A lysine on a surface loop marks this site on an RNase H type-1 domain-containing protein from a Chloroflexota bacterium. Helices and strands flank it, and a 68-residue minibinder lies across them.

Target: MEATLYFDGGIREGIMAYGWLLCNSDDESEVIASGHRTCGTGTSNIAEYRALIAGLQGSLKTGVDIIHIIGDSQLVVKQVTKAFKVNKPELKRHRNRVLELLEQLEDFTIKWVPRRKNKRADALVNEVFERRKGKCSKQKRKRHRKDLRQRS

Starting binder: QNEFFRYSELEKEVIRLRVEVAQKIEKIKKGSPEFRPILDKIFDLFMDNKLSAEETLVLFRKILAAVQ

The predicted pose of the binder on its target:
């Protein structure tokens, strides 16, 4: 089976979130799997990498063999494709994790698109932040220690 | 600029062999503390385009032979 993975990450008020969806490449209205959530504190670039990592992990669970990857982060796409040098150790660890996941596929491709061509993934990220606004009002009395990805 | 990127077959083999060598190093337990840092350094040079895929594969195969 051949599928297309869209990913997007974002950051608002220091909180990272991601969204991804895996579609049948022959019928992109058919969503095979998707995910979206907050994923700790950090930077927009780390949020984008975590979106890709989560999307690949979710895709591997579906048993698809060939994935075409689409995202709107120039930095992530160019670092994965060796067009940009990676200097920061945390970015390098995330890029290397992506490559380890990609190795598990029979084949893969990746390209960058402008954000207007990544609307469904962007919408998933926005849903996380909009639902967090409501939850944050109700949960402001509790510690915020959840999924910081085992890293502070 | 808007075409899908693909790795060459040699580059895919670099990525695959890195995973295999890392797994073999991990299985040795207390074997050779120097192998993993050396593997990581070689891969960094490959990803920075300072080693070709062919050069990288030669080095990875030498590590693999040493850990077998």
């Amino acid at each position: 089976m051949e599928a297309t993975l869209y990913f997007d990450g974002g950051i608002r008020e220091g909180i990272m979130a991601y969204g991804w969806l895996l579609c049948n490449s022959d019928d992109e209205s058919e969503v095979i799997a998707s995910g979206h959530r907050t994923c700790g504190t950090g930077t927009s670039n780390i949020a984008e990498y975590r979106a890709l990592i989560a999307g690949l992990q979710g895709s591997l669970k579906t048993g698809v063999d060939i994935i075409h990857i689409i995202g709107d982060s120039q930095l992530v796409v160019k670092q994965v494709t060796k067009a940009f040098k990676v200097n920061k150790p945390e970015l390098k660890r995330h890029r290397n994790r992506v490559l380890e996941l990609l190795e598990q596929l029979e084949d893969f491709t990746i390209k960058w698109v402008p954000r207007r061509k990544n609307k469904r993934a962007d919408a998933l990220v926005n849903e996380v932040f909009e639902r967090r606004k409501g939850k944050c009002s109700k949960q402001k009395r509790k510690r915020h220690r959840k999924d910081l990805r085992q890293r502070s | 600029q808007n075409e899908f990127f693909r790795y060459s077959e040699l580059e895919k083999e670099v990525i695959r062999l890195r995973v295999e060598v890392a797994q073999k190093i991990e299985k040795i337990k207390k074997g050779s503390p120097e192998f993993r840092p050396i593997l990581d350094k070689i891969f960094d040079l490959f990803m920075d385009n300072k080693l070709s895929a062919e050069e990288t594969l030669v080095l990875f195969r030498k590590i693999l032979a040493a850990v077998q």

All structures and binding changes here come from a computational model of the interface, not from measurement. The lysine is the target's Lys82. Every change is made in the binder, on the running best, which begins as the starting design.

## Variant 1

Does changing phenylalanine 4 to histidine, lysine 12 to glutamate and valine 19 to threonine enhance binding?

Result: No, predicted binding drops sharply, and the model cannot place the binder reliably. In the running best, Phe4 covers the target's His68, Ile70, Thr109, Ile110 and Lys111, Lys12 pairs with its Asp107, and Val19 touches its Glu103. Histidine is more polar and glutamate could repel Asp107, but the causes cannot be separated.

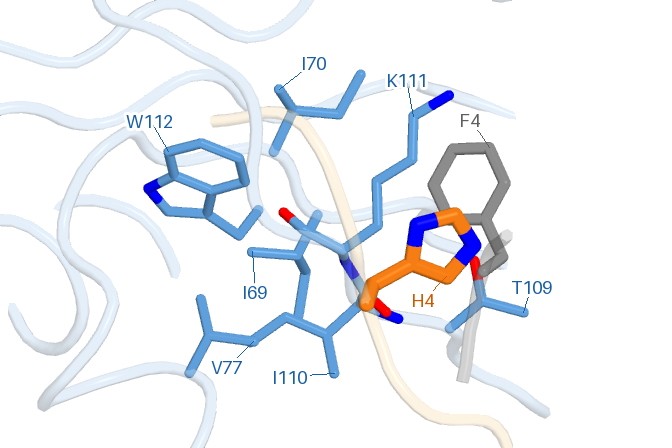
Phenylalanine 4 to histidine, overlaid on the earlier pose near the target's Ile70, Thr109 and Ile110, with the old side chain gray, the new orange and target residues blue. The close-ups each come from a single predicted structure, whose polar contacts are dashed; some don't hold up in repeat predictions, and the text doesn't count them.

## Variant 2

Is the variant with asparagine 2 to serine, isoleucine 15 to valine and phenylalanine 46 to tryptophan worse than the running best?

Result: No, it is predicted to be equivalent, and is not kept. Val15 still meets the target's Leu99 and Glu103, Trp46 preserves the contacts with its Lys82, and Ser2 gives up only a glancing touch. Binder Glu11 loses its salt bridge while Asp44 gains one.

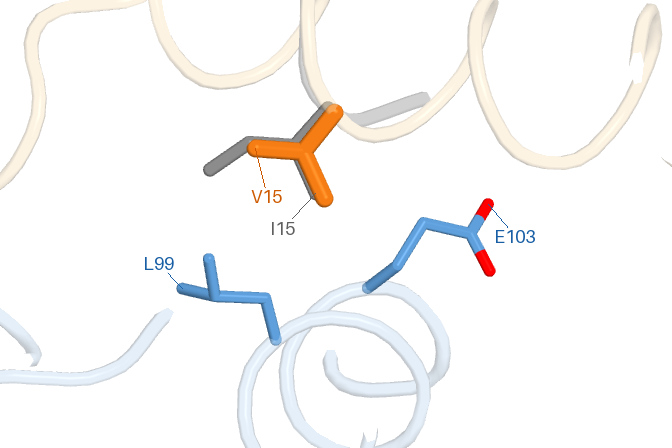
Isoleucine 15 to valine, beside the target's Leu99 and Glu103.

## Variant 3

Would phenylalanine 5 to alanine, phenylalanine 43 to leucine and aspartate 44 to asparagine help or hurt?

Result: Hurt, badly, in the prediction, and no dependable pose emerges. Alanine removes the ring resting on the target's Thr81 and Ile110, leucine shrinks the cover over its Asn96 and Leu99, and asparagine lacks the charge that pairs with its Lys92. Any of these could contribute.

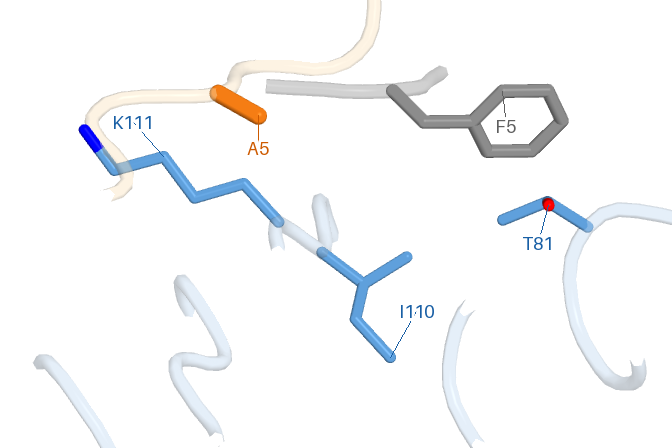
Phenylalanine 5 to alanine, overlaid on the earlier pose near the target's Thr81 and Ile110.

## Variant 4

What is the expected outcome of asparagine 2 to aspartate, phenylalanine 4 to valine and asparagine 49 to methionine?

Result: Probably much weaker binding. Val4 reaches only Thr109 of the target's strand patch. Met49 merely grazes the target's Lys82, where asparagine's amide makes hydrogen bonds. Both losses plausibly matter more than the peripheral position 2.

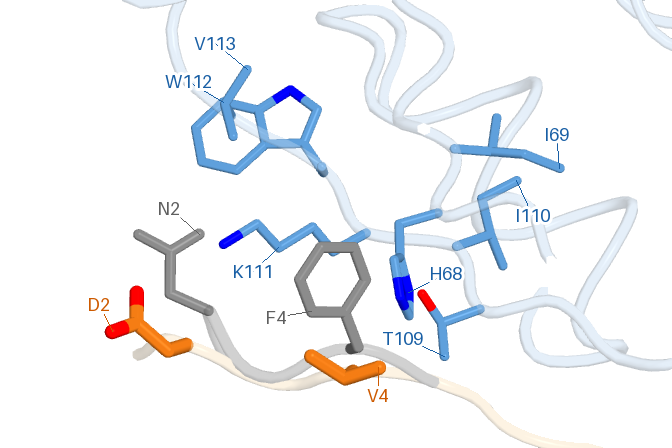
Phenylalanine 4 to valine and asparagine 2 to aspartate, near the target's Thr109, Lys111 and Trp112.

## Variant 5

Is binding lost with phenylalanines 5, 43 and 46 each changed to tyrosine?

Result: No, predicted binding is preserved, and the running best stands. Tyr5 and Tyr46 repeat the old contacts, while Tyr43 keeps the target's Asn96 but not its Leu99. The added hydroxyls seem tolerated, though they form no new hydrogen bonds to the target.

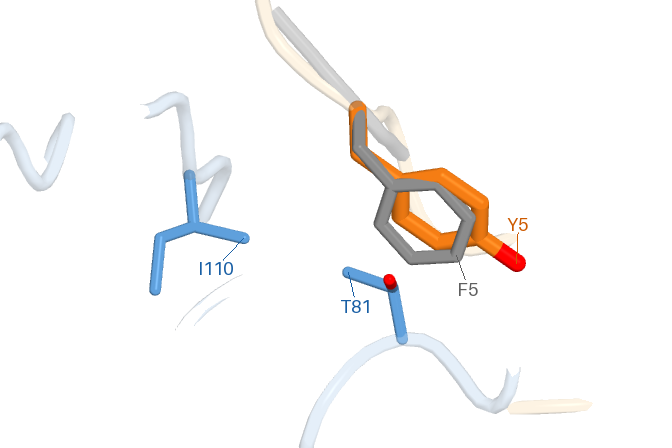
Phenylalanine 5 to tyrosine, beside the target's Thr81 and Ile110.

## Variant 6

What's the likely effect of glutamate 11 to asparagine, arginine 18 to glutamate and aspartate 44 to tyrosine?

Result: Likely a large loss in binding, with the pose left uncertain. The original residues form salt bridges with the target's Lys82, Glu100 and Lys92, respectively. Removing two charges and reversing the third probably spoils that electrostatic match.

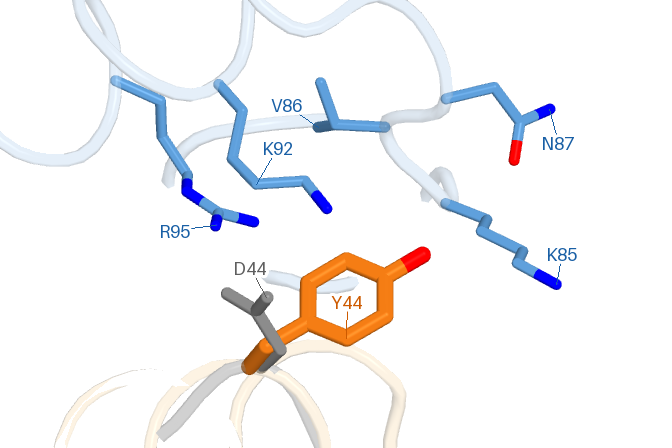
Aspartate 44 to tyrosine, overlaid on the earlier pose near the target's Lys92 and Arg95.

## Variant 7

Does changing asparagine 2 to aspartate, phenylalanine 4 to tryptophan and tyrosine 7 to phenylalanine enhance binding?

Result: Yes, predicted binding improves, and all three changes enter the running best. Trp4 covers the same strand patch with a larger ring. Phe7 gives up a hydrogen bond to the target's Val80 backbone but adds its Thr81 and Lys82 to existing contacts with Leu99 and Phe108. Asp2 stays marginal, so better aromatic packing is the likely source, with neither ring singled out.

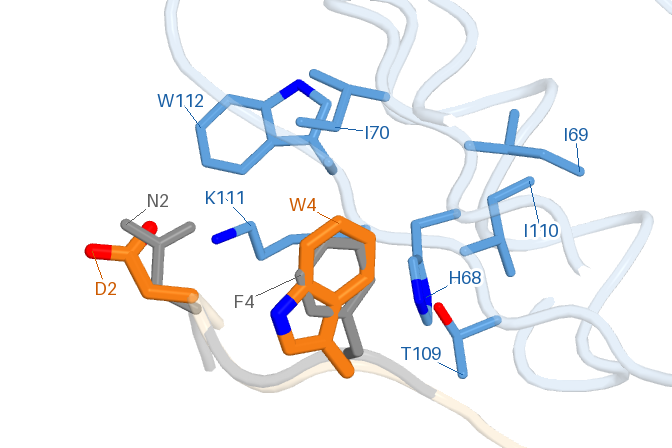
Phenylalanine 4 to tryptophan and asparagine 2 to aspartate, near the target's His68, Ile70, Lys111 and Trp112.

## Variant 8

Is the variant with glutamate 3 to glutamine, glutamate 11 to lysine and arginine 16 to lysine worse than the running best?

Result: Yes, it is predicted to be far worse. Gln3 still only brushes the target, and Lys16 still lies against its Glu103. Lys11, however, replaces a salt bridge to the target's Lys82 with neighbouring positive charges, suggesting repulsion.

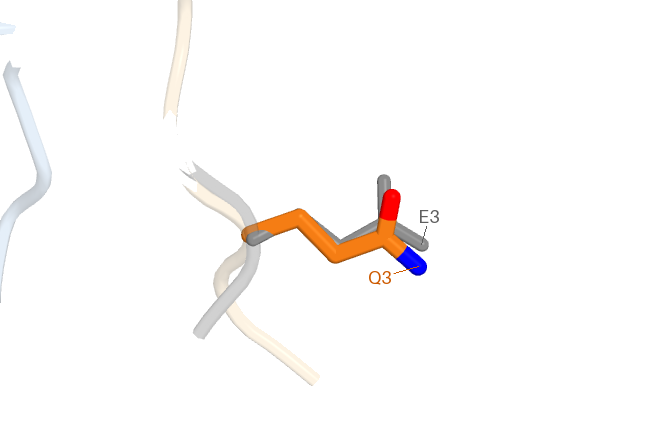
Glutamate 3 to glutamine, with no target residue near enough to draw.

## Variant 9

Would phenylalanine 5 to asparagine, arginine 6 to lysine and lysine 12 to isoleucine help or hurt?

Result: Hurt, by a wide predicted margin. Asn5 retains the backbone pairing with the target's Ile110 and adds a hydrogen bond, while Lys6 keeps the salt bridge to its Asp107. Ile12 trades its own Asp107 bridge for contact with the target's Phe108. The lost charge or lost ring may be responsible, though the contacts change little for so large a drop.

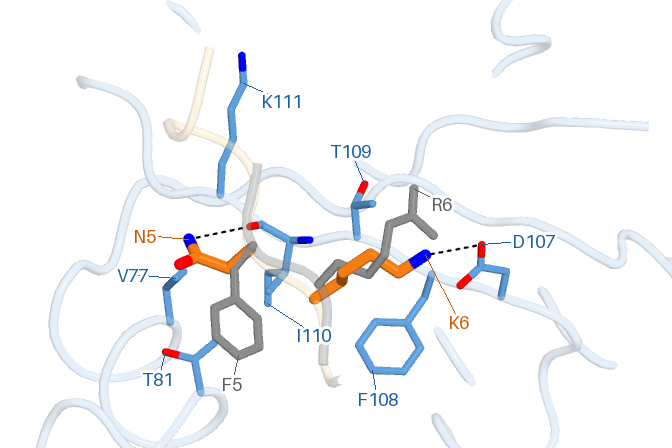
Phenylalanine 5 to asparagine and arginine 6 to lysine, near the target's Thr81, Asp107 and Ile110.

## Variant 10

What is the expected outcome of glutamate 3 to arginine, methionine 47 to phenylalanine and asparagine 49 to leucine?

Result: Probably diminished binding. Arg3 remains peripheral, and Phe47 meets the target's Lys82, Arg95 and Leu99 as methionine does. Leu49 touches Lys82 but cannot reproduce asparagine's hydrogen bonds, the likeliest cost. Binder Phe46 also loses its backbone bond to that lysine.

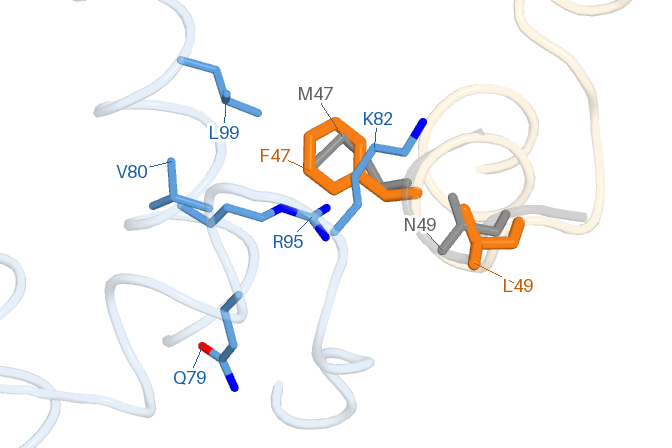
Methionine 47 to phenylalanine and asparagine 49 to leucine, near the target's Lys82, Arg95 and Leu99.

## Variant 11

Is binding lost with lysine 29 to glycine, proline 37 to alanine and phenylalanine 43 to leucine?

Result: No, it holds steady in the model, and the changes are not kept. Positions 29 and 37 make no lasting target contact. Leu43 retains the target's Asn96 while releasing its Leu99. This tolerance suggests that variant 3 suffers mainly from its other changes.

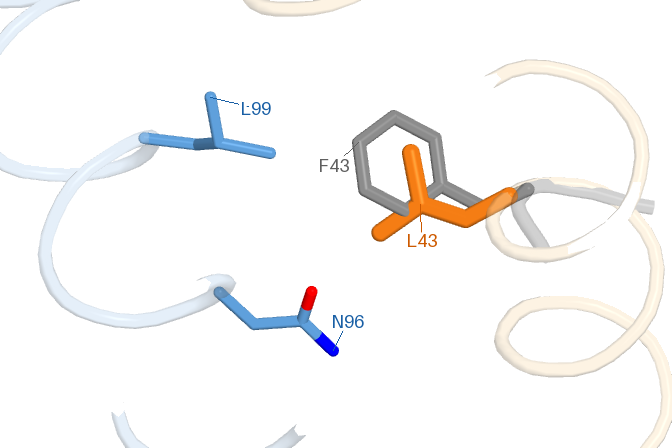
Phenylalanine 43 to leucine, beside the target's Asn96 and Leu99.

## Variant 12

What's the likely effect of aspartate 44 to tryptophan, methionine 47 to aspartate and asparagine 49 to glutamine?

Result: Likely a steep loss in binding. Trp44 leaves the interface, and Asp47 takes over its salt bridges to the target's Lys92 and Arg95, abandoning methionine's packing. Gln49 keeps only the hydrogen bond to the target's Lys82 backbone. The binder shifts, costing contacts at its Arg6 and Phe7, so relocating the charge apparently does not compensate.

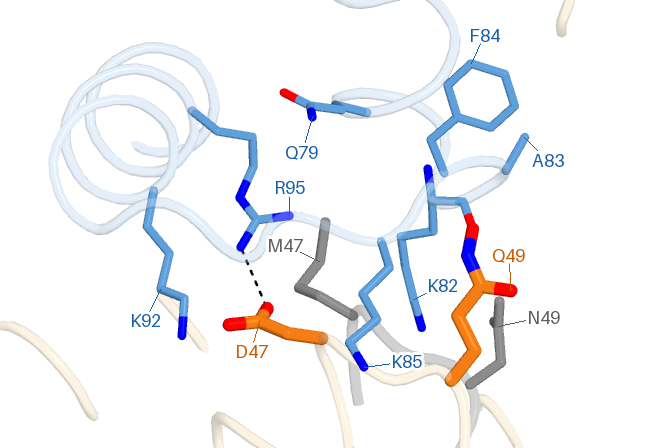
Methionine 47 to aspartate and asparagine 49 to glutamine, near the target's Lys82, Lys92 and Arg95.

## Variant 13

Does changing glutamate 3 to glutamine, phenylalanine 7 to leucine and arginine 16 to lysine enhance binding?

Result: No, predicted binding is essentially unaltered, and the running best stays. Leu7 keeps the target's Thr81 and Phe108 but lets go of its Lys82 and Leu99. Gln3 and Lys16 preserve their contacts, and their tolerance here points to Lys11 as the liability in variant 8.

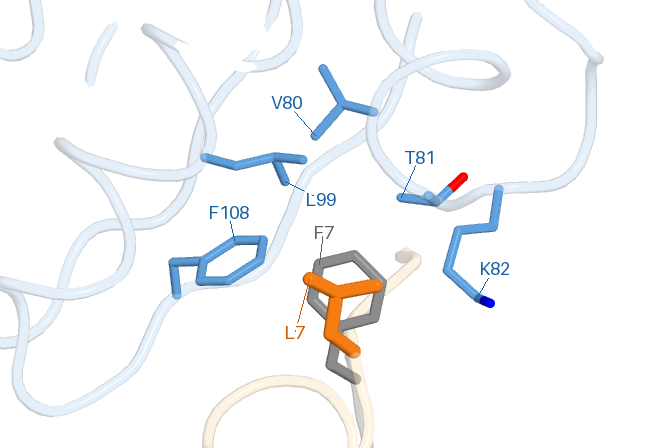
Phenylalanine 7 to leucine, among the target's Thr81, Lys82, Leu99 and Phe108.

## Variant 14

Is the variant with glutamine 1 to tyrosine, phenylalanine 43 to asparagine and asparagine 49 to phenylalanine worse than the running best?

Result: Yes, much worse by prediction. Tyr1 loses only a faint contact. Asn43 exchanges hydrophobic packing for a hydrogen bond to the target's Asn96, while Phe49 exchanges hydrogen bonds to its Lys82 for packing. Each position may need the chemistry the other receives.

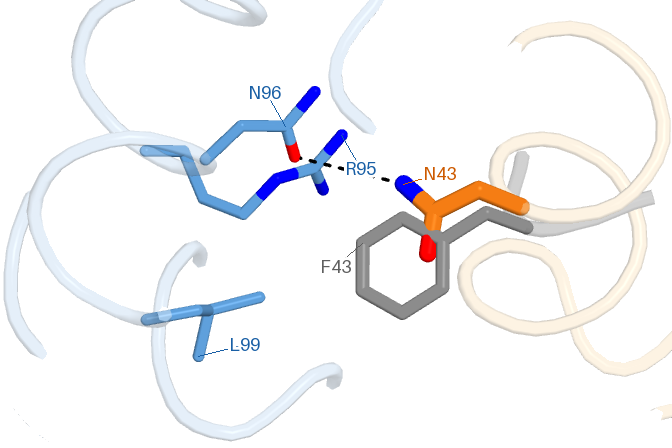
Phenylalanine 43 to asparagine, near the target's Arg95, Asn96 and Leu99.

## Variant 15

Would arginine 6 to tyrosine, arginine 18 to leucine and methionine 47 to glutamate help or hurt?

Result: Hurt, severely, according to the model. Tyr6 loses the salt bridge to the target's Asp107, and Leu18 no longer reaches its Asn96 or Glu100. Glu47 pairs with the target's Arg95 but forfeits packing on its Lys82 and Leu99. As in variant 12, an acid seems a poor replacement for methionine, although other losses accompany it.

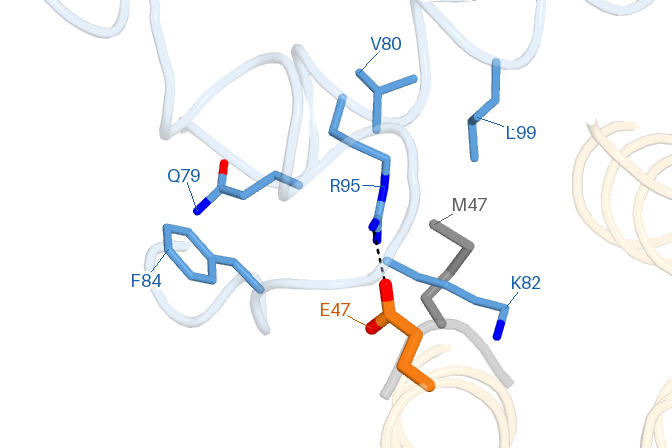
Methionine 47 to glutamate, near the target's Lys82, Arg95 and Leu99.

## Variant 16

What is the expected outcome of arginine 18 to tyrosine, aspartate 40 to tyrosine and phenylalanine 43 to leucine?

Result: Probably improved binding, and all three changes join the running best. Tyr18 replaces the salt bridge to the target's Glu100 with a hydrogen bond and packing. Tyr40 newly skims the target's Asn96, and Leu43 contacts both that residue and Leu99. Since Leu43 brings no gain in variant 11, the tyrosines or the combination may be responsible.

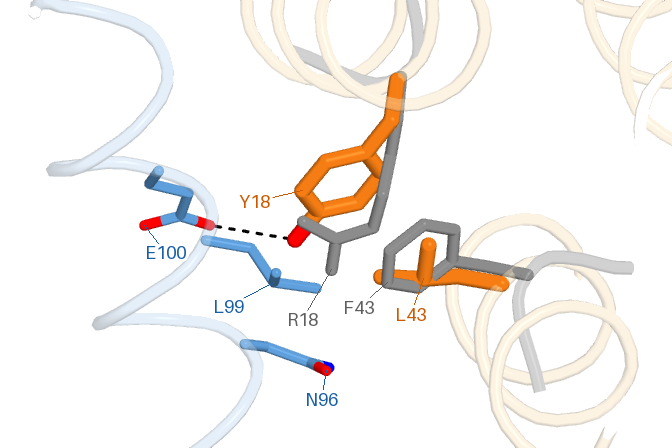
Phenylalanine 43 to leucine and arginine 18 to tyrosine, near the target's Asn96, Leu99 and Glu100.

## Variant 17

Is binding lost with aspartate 2 to asparagine, glutamate 3 to proline and alanine 22 to lysine?

Result: No, predicted binding stays about level, and the changes are set aside. Pro3 remains marginal. Asn2 gains a hydrogen bond to the target's Trp112 backbone, and Lys22, at a previously unengaged position, pairs with its Glu100. These additions bring no clear benefit, perhaps because water competes for exposed polar groups.

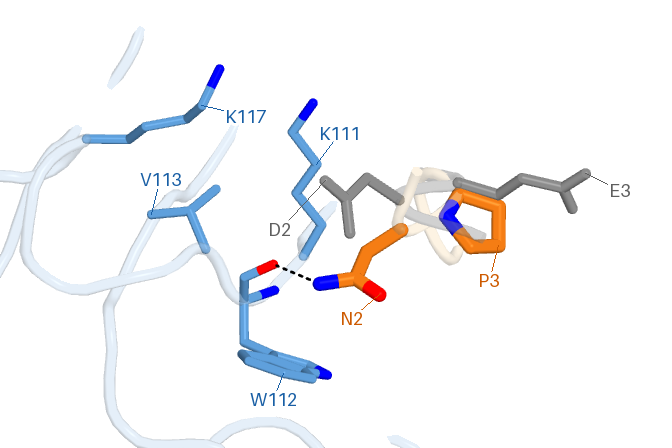
Aspartate 2 to asparagine and glutamate 3 to proline, near the target's Lys111 and Trp112.

## What the target wants

The overall best is variant 16, which includes the changes from variant 7 and is predicted to bind better than the start.

Final binder: QDEWFRFSELEKEVIRLYVEVAQKIEKIKKGSPEFRPILYKILDLFMDNKLSAEETLVLFRKILAAVQ

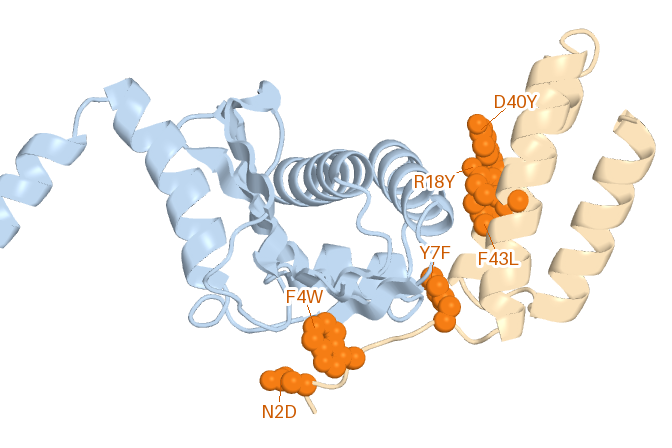
The final complex, with the target pale blue, the binder pale orange and side chains differing from the start as orange spheres.

Against the target's strands, the predictions favor a large aromatic at binder position 4 and a ring at 5, whose backbone pairs with the target's Ile110. Around the target's Leu99, they favor hydrophobic side chains at binder positions 7, 15, 43 and 47.

They also favor matched polar partners: binder Glu11 and Asn49 for the target's Lys82, Asp44 for its Lys92 and Arg95, positive residues at 6 and 12 for its Asp107, and Tyr18 for its Glu100. Binder positions 2 and 3 appear permissive.

Because changes come in groups, the cautions are inferences. The predictions argue against small or polar residues at binder position 4, charge reversal at 11 or 12, removing the acid at 44, adding one at 47, and hydrophobic replacements for Asn49.